# Tuning an antibody against a tRNA-modifying enzyme subdomain

A proline at the start of a helix, flanked by alanines and other nonpolar residues, marks the site studied here. It belongs to the C-terminal subdomain of a Lactobacillales tRNA uridine 5-carboxymethylaminomethyl modification enzyme, and the binder is an antibody Fv. All structures and changes in binding are predictions, not measurements.

Target sequence: MVDRLHRLESKKIPVDIDYNAIPSLATEARQKFEKIRPESIAQAERISGVNPADLAILTAYIQQGRIAKIKK

Starting design: VH: QVQLQQPGAELVMPGASVKLSCKASGYTSTIALFHWVKQRPGEGLEWIGEILYVFGLTNDNQKFKGKATLTVDKSSSTAYMQLSSLTSEDSAVYYCARSGFSPPNFEYMDYWGQGTSVTVSS VL: DIQMTQSPSSLSASLGGKVTITCKASQDISNRLAWYQHKPGKGPRLLIHYASTLQPGIPSRFSGSGSGRDYSFSISNLEPVDIATYYCLQASNTPTFGAGTKLELK

Folding the sequences together gives this model.
Amino acid sequence: MVDRLHRLESKKIPVDIDYNAIPSLATEARQKFEKIRPESIAQAERISGVNPADLAILTAYIQQGRIAKIKK
Amino acid sequence: QVQLQQPGAELVMPGASVKLSCKASGYTSTIALFHWVKQRPGEGLEWIGEILYVFGLTNDNQKFKGKATLTVDKSSSTAYMQLSSLTSEDSAVYYCARSGFSPPNFEYMDYWGQGTSVTVSS
Amino acid sequence: DIQMTQSPSSLSASLGGKVTITCKASQDISNRLAWYQHKPGKGPRLLIHYASTLQPGIPSRFSGSGSGRDYSFSISNLEPVDIATYYCLQASNTPTFGAGTKLELK
């Protein structure tokens, strides 16, 4: 239980994320993420109507941002 | 290299079910998204549904609700699609595909299996 | 669901020539569009994603463009290896393929 929560917390969504800068993100998912602004991937997963592709794309974009910051 | 292995053919009786497999190899990403695509002889590609490997979360084409059920086996890196109540309309080639993160991009359906030819006998 | 109208359904073109295929979405898909090549006996191959971005290893004679609802795909300097069926795919929501365009060489 605790380990699962810590894994999900490691996938936090930046408070200043620009959902319009995510090129592959579906229009409906973008609108829901903009309106709700979930704090984590776990919260995003619980949004009604969010599809597997939406989560995969969001998670990948956040992971890319972390990798880019480390290399710089 | 990501490779998706599918059995070549399945011959099944009308009214039965079949479970198609798609085994991924050379693949380590937890954010992989698996897809299933149908193609009847002489027709185009039709998207059936997708499943997010890590969460088991699915999104299915409404047309295939009650027909197709998507699952994954995390221990074997295998995605499955079960087709139920088979009719001649289900005779087709069924492809599996993967979407994944290839830094810096997430690429939609960038790897494909060779397809499984399902024939529903008359 | 978003409908994709792909035109034309078939093409016949000369070696070394140029062809253009179009896909029109029933609503704005904000460049969430990919182009695939499909040859018999093989799985489809991704050529272009996000409307205009060429996949690594795909020749530059393949190109894509468009925005909003209207998208185009072109092949220049046609070669015999380009004989295939081509599909667009929208992925702005539940993915939808266009009906396909069969390309034959004269």

Numbering is sequential along each chain. Antibody residues are labelled VH or VL, and each candidate is built from and compared with the incumbent, the best design so far.

At the start, VH L33, E50, L52, L57 and N59 surround that proline, target P52. VH I31, F101 and F106 lie along the helix that follows it, while VL R32 hydrogen-bonds to the loop containing target P23.

1. What does VH L57→K + VL T94→S, in CDR-H2 and CDR-L3, do to binding? Result: Predicted affinity increases, and this candidate becomes the incumbent. The lysine packs on target P52 as the leucine did, but adds a salt bridge to target E45 and a hydrogen bond to its backbone. Its long stem and charged tip suit a nonpolar spot beside an acid. VL position 94 makes no steady contact either way, so the lysine is the likelier cause.

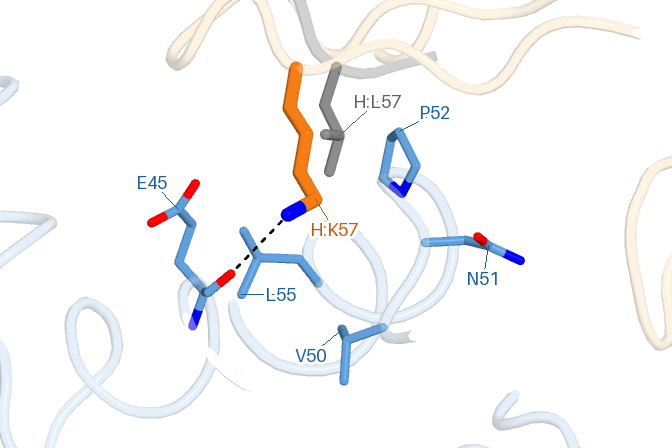
VH L57→K near target E45, P52 and L55, with the old side chain gray, the new one orange and target residues blue. Here and below, any dashes link polar atoms that lie close in one sampled model; some don't hold up in repeat predictions, and the text doesn't count them.

2. How does VH Y53→L + VL R32→F, in CDR-H2 and CDR-L1, fare? Result: It is a poorer predicted binder and is dropped. The complex cannot be modelled with confidence. VH Y53 has no steady contact to lose, whereas VL R32 hydrogen-bonds to the backbone of target P23 and L25, which a phenyl ring cannot do. That loss may matter, though neither mutation is tested alone.

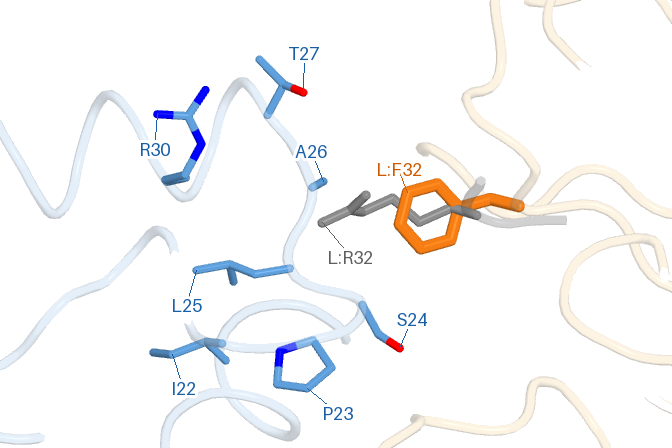
VL R32→F beside target P23, S24, L25 and R30.

3. What follows from VH L33→S in CDR-H1? Result: The mutation is predicted to destabilize the complex greatly, and the incumbent stands. Leucine packs against target P52 and A53; with serine, no reliable binding geometry emerges. A small polar side chain probably leaves this nonpolar patch uncovered.

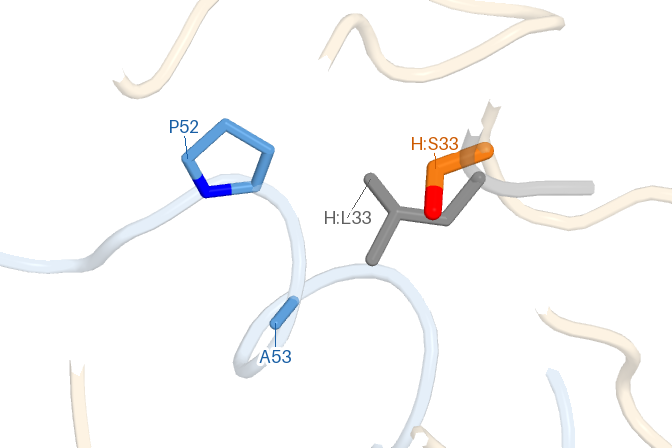
VH L33→S overlaid on the incumbent's pose near target P52 and A53.

4. What is the effect of VH L52→F + VH N105→K, in CDR-H2 and CDR-H3? Result: Predicted affinity is essentially unchanged, so neither mutation is kept. The phenylalanine retains leucine's contacts with target P52, L55 and A56 and also reaches T59, while the lysine loses asparagine's faint touch on target S24. VH F101 and P103 gain packing too. The ring seems to fit, but extra contacts need not bring a net gain.

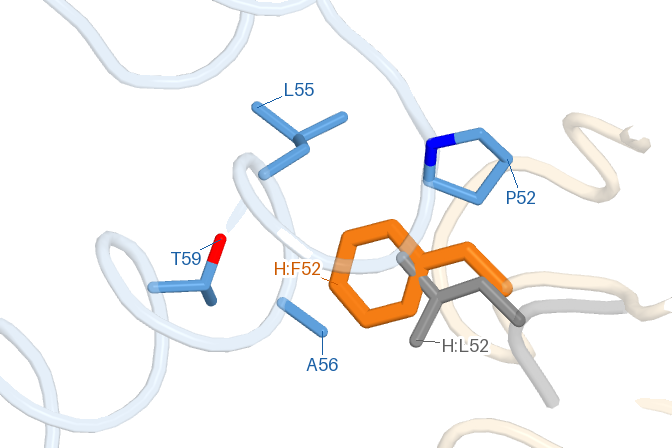
VH L52→F among target P52, L55, A56 and T59.

5. How does VH F101→M + VL Y50→S, in CDR-H3 and CDR-L2, compare? Result: Predicted affinity decreases, and the candidate is set aside. VH F101 rests on target A60 and Q64, but methionine finds no lasting contact. VL position 50 has none before or after. The broad, rigid ring may cover the helix better than a flexible chain does, and new contacts from VH K57 and F106 do not compensate.

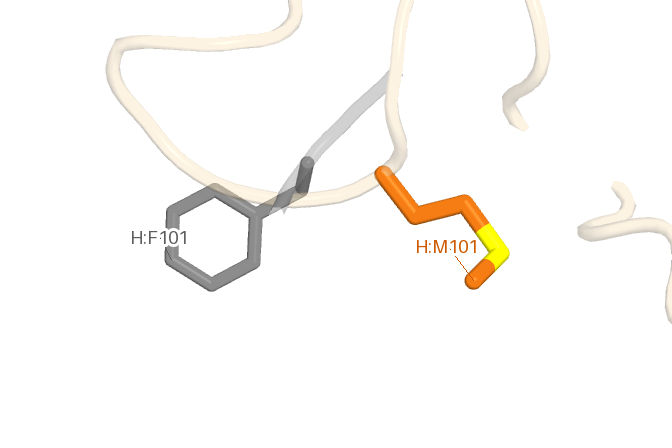
VH F101→M with the incumbent overlaid on the new pose, and no target residue near enough to draw.

6. What happens with VH E50→L + VL R32→T, in CDR-H2 and CDR-L1? Result: This is a much poorer predicted binder and goes no further. Its placement on the target is uncertain. VH E50 only grazes target N51, P52 and A53, though it might support neighboring loops. Threonine is probably too short to replace the backbone hydrogen bonds of VL R32. Either mutation could be responsible.

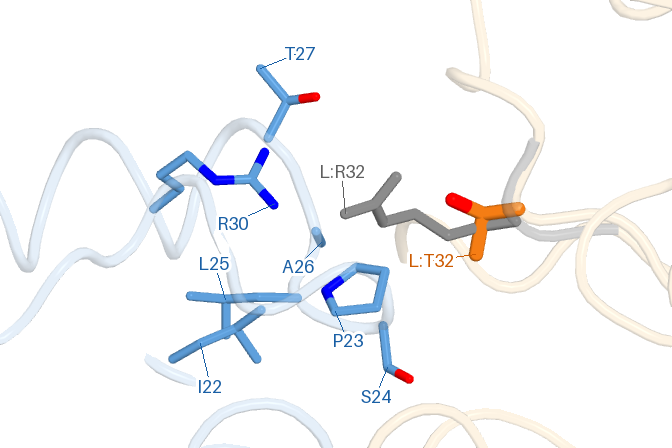
VL R32→T overlaid on the incumbent's pose near target P23, L25 and R30.

7. What comes of VL N93→D in CDR-L3? Result: Predicted binding holds about level, and the incumbent stays. Both side chains just brush target N51, so the added charge appears to find no partner. New packing between VH I31 and target L8 brings no clear benefit.

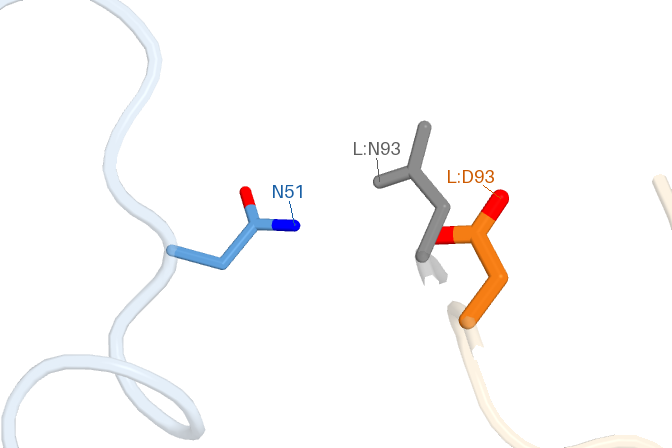
VL N93→D next to target N51.

8. What does VH N105→I in CDR-H3 do? Result: It is predicted to stabilize the complex and is carried forward. Isoleucine, like asparagine, only skims target S24, and the sole new contact is a hydrogen bond from VH K57 to the backbone of target V50. These contacts do not readily explain the gain; a branched nonpolar residue may favor a useful loop shape.

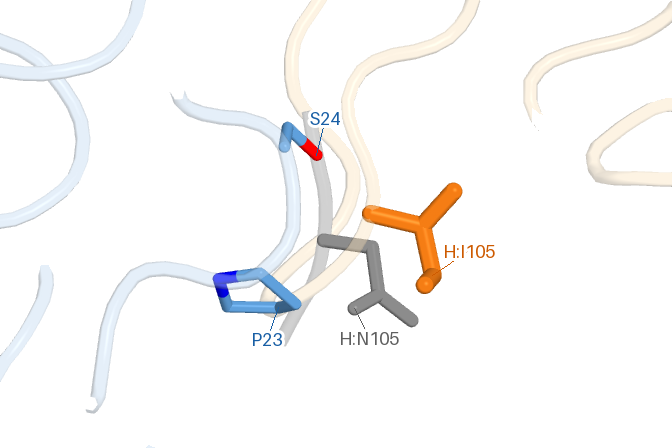
VH N105→I near target P23 and S24.

9. How does VH L33→I + VH F55→I, in CDR-H1 and CDR-H2, perform? Result: Predicted affinity decreases sharply, so both mutations are discarded. In the incumbent, VH L33 covers target P52 and A53, and VH F55 lies against target E9, I41 and E45. The candidate has no trustworthy modelled arrangement. Isoleucine branches nearer the backbone than leucine and is smaller than phenylalanine, so either fit could suffer.

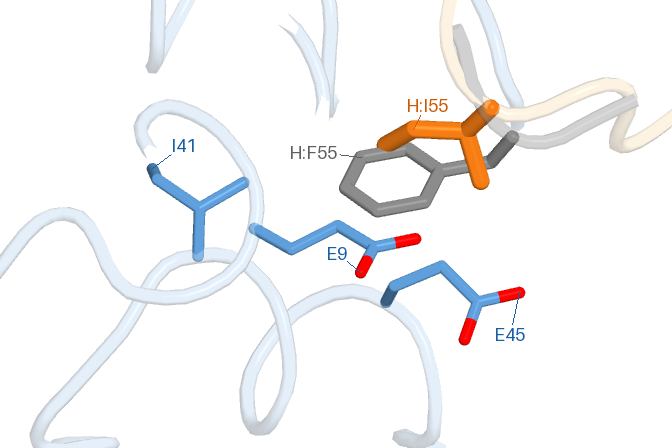
VH F55→I overlaid on the incumbent's pose near target E9, I41 and E45.

10. What follows from VH E107→V + VH Y108→R, both in CDR-H3? Result: The candidate is a better predicted binder and replaces the incumbent. Valine lightly touches target A53, where glutamate had no steady contact, and arginine gives up tyrosine's packing on that alanine. Elsewhere, VH T30 gains a hydrogen bond to target Q63, and VH Y53 and V54 reach target L5 and E9. VH F101 leaves target Q64, and VH F106 leaves target I57. The antibody seems to settle differently, perhaps helped by removing an acid near a nonpolar surface, but credit belongs to the pair.

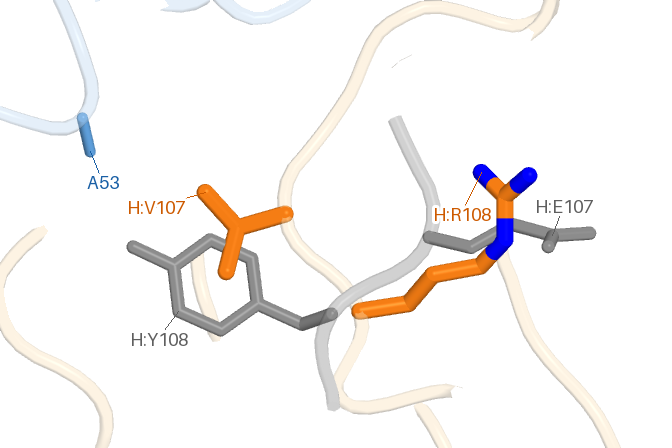
VH E107→V + VH Y108→R near target A53, with the previous incumbent overlaid on the new pose.

11. What is the effect of VH S29→F + VH P103→L, in CDR-H1 and CDR-H3? Result: The pair is predicted to destabilize the complex severely and is rejected. Leucine packs on target Q64 just as proline does, and VH position 29 stays off the target. The losses lie elsewhere: VH T30, I31 and V54 let go of target Q63, A56 and E9, respectively. Added bulk in one loop or lost rigidity in the other may displace them.

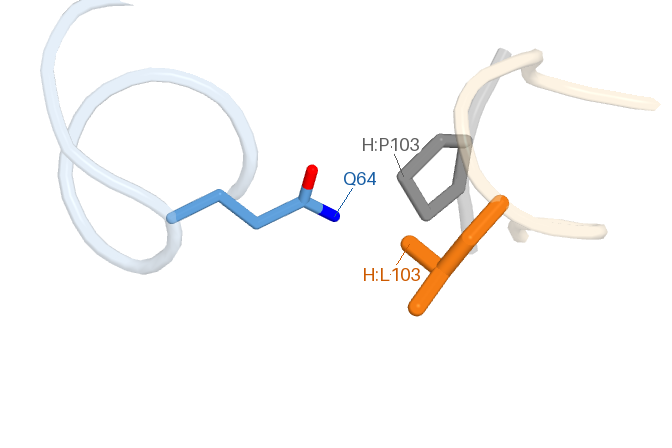
VH P103→L beside target Q64.

12. How does VH Y53→R + VH G56→E, both in CDR-H2, fare? Result: Predicted affinity increases, giving a new incumbent. Tyrosine's packing on target L5 gives way to arginine's glancing contact with target M1 and L5. VH position 56 has no steady contact either way, and VH K57 loses its hydrogen bond to target V50. The contacts leave this gain unexplained.

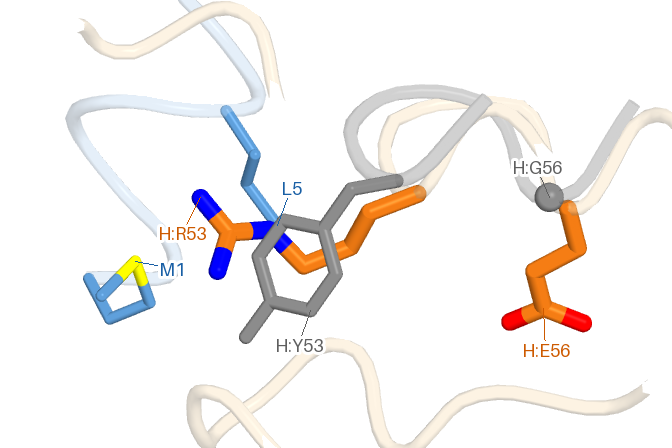
VH Y53→R + VH G56→E near target M1 and L5.

13. What happens with VH L33→F in CDR-H1? Result: It makes a far poorer predicted binder, and leucine stays. Leucine sits on target P52, while the phenylalanine version cannot be placed confidently. Since serine also fares badly, and isoleucine does as part of a pair, this position probably needs leucine's particular shape as well as its nonpolar character.

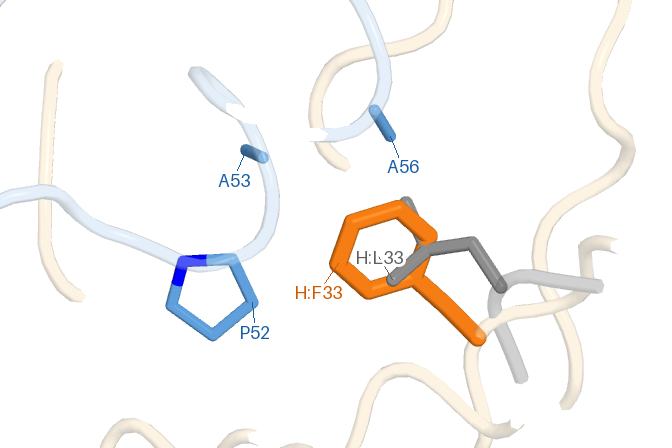
VH L33→F near target P52, A53 and A56.

14. How does VH F101→L + VL R32→L, in CDR-H3 and CDR-L1, compare? Result: Predicted affinity decreases, leaving the incumbent in place. VH L101 keeps the packing on target A56 and the backbone hydrogen bond to target Q64, but loses A60. VL L32 packs on target S24 and A26, without arginine's hydrogen bond to target P23. VH F55 also slips off target L55. A smaller covering surface and a missing polar link may both contribute.

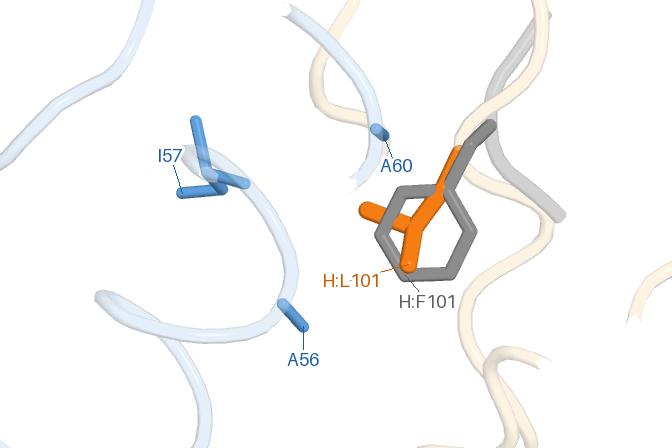
VH F101→L near target A56, I57 and A60.

15. What comes of VH I105→G + VH V107→I, both in CDR-H3? Result: Predicted affinity decreases steeply, and the candidate is not kept. In this incumbent, VH I105 packs on target I57, A60, Y61 and Q64 and hydrogen-bonds through its backbone to target S24, while VH V107 packs on target A53 and I57. All of these contacts disappear, although VH F101 and F106 pick up others. Glycine removes a nonpolar anchor and may loosen the loop, and the larger isoleucine may fit poorly.

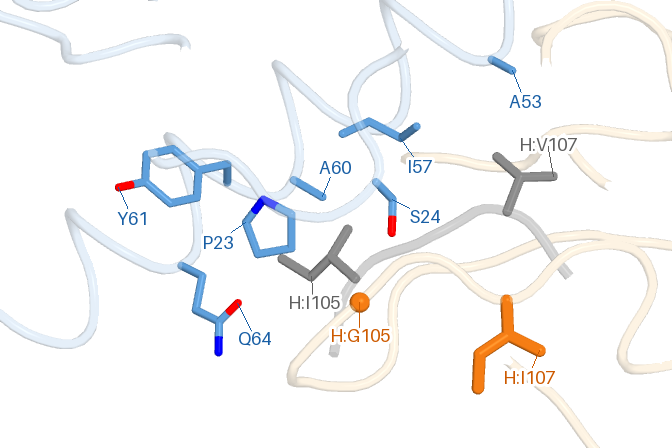
VH I105→G + VH V107→I near target S24, A53, I57, A60, Y61 and Q64.

The best design overall is candidate 12, a far better predicted binder than the start, with a confidently modelled interface. It carries VH Y53→R + G56→E + L57→K + N105→I + E107→V + Y108→R, along with VL T94→S.

Final design: VH: QVQLQQPGAELVMPGASVKLSCKASGYTSTIALFHWVKQRPGEGLEWIGEILRVFEKTNDNQKFKGKATLTVDKSSSTAYMQLSSLTSEDSAVYYCARSGFSPPIFVRMDYWGQGTSVTVSS VL: DIQMTQSPSSLSASLGGKVTITCKASQDISNRLAWYQHKPGKGPRLLIHYASTLQPGIPSRFSGSGSGRDYSFSISNLEPVDIATYYCLQASNSPTFGAGTKLELK

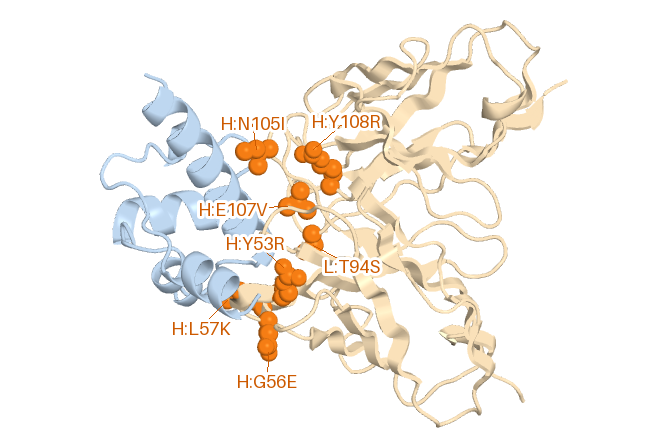
The whole final complex, with the target pale blue, the binder pale orange and side chains that differ from the start as orange spheres.

The predictions favor close nonpolar packing along the target helix from P52 to Q64. VH L33 and L52 cover P52, and VH I31, F101, I105 and V107 cover the rest of that face. Leucine is preferred at VH position 33, the clearest lesson from single mutations, and isoleucine beats asparagine at VH position 105. Aromatic rings at VH positions 55 and 101 look worth keeping, though that evidence comes from paired mutations.

Around the edge, the models favor long, positively charged side chains: VH K57 pairs with target E45, framework VH K74 with target E9, and VL R32 reaches the backbone of target P23. They argue against resizing VH L33, stripping the side chain from VH I105, or replacing VL R32 with a short or nonpolar residue, although the last two changes are only tested alongside other mutations.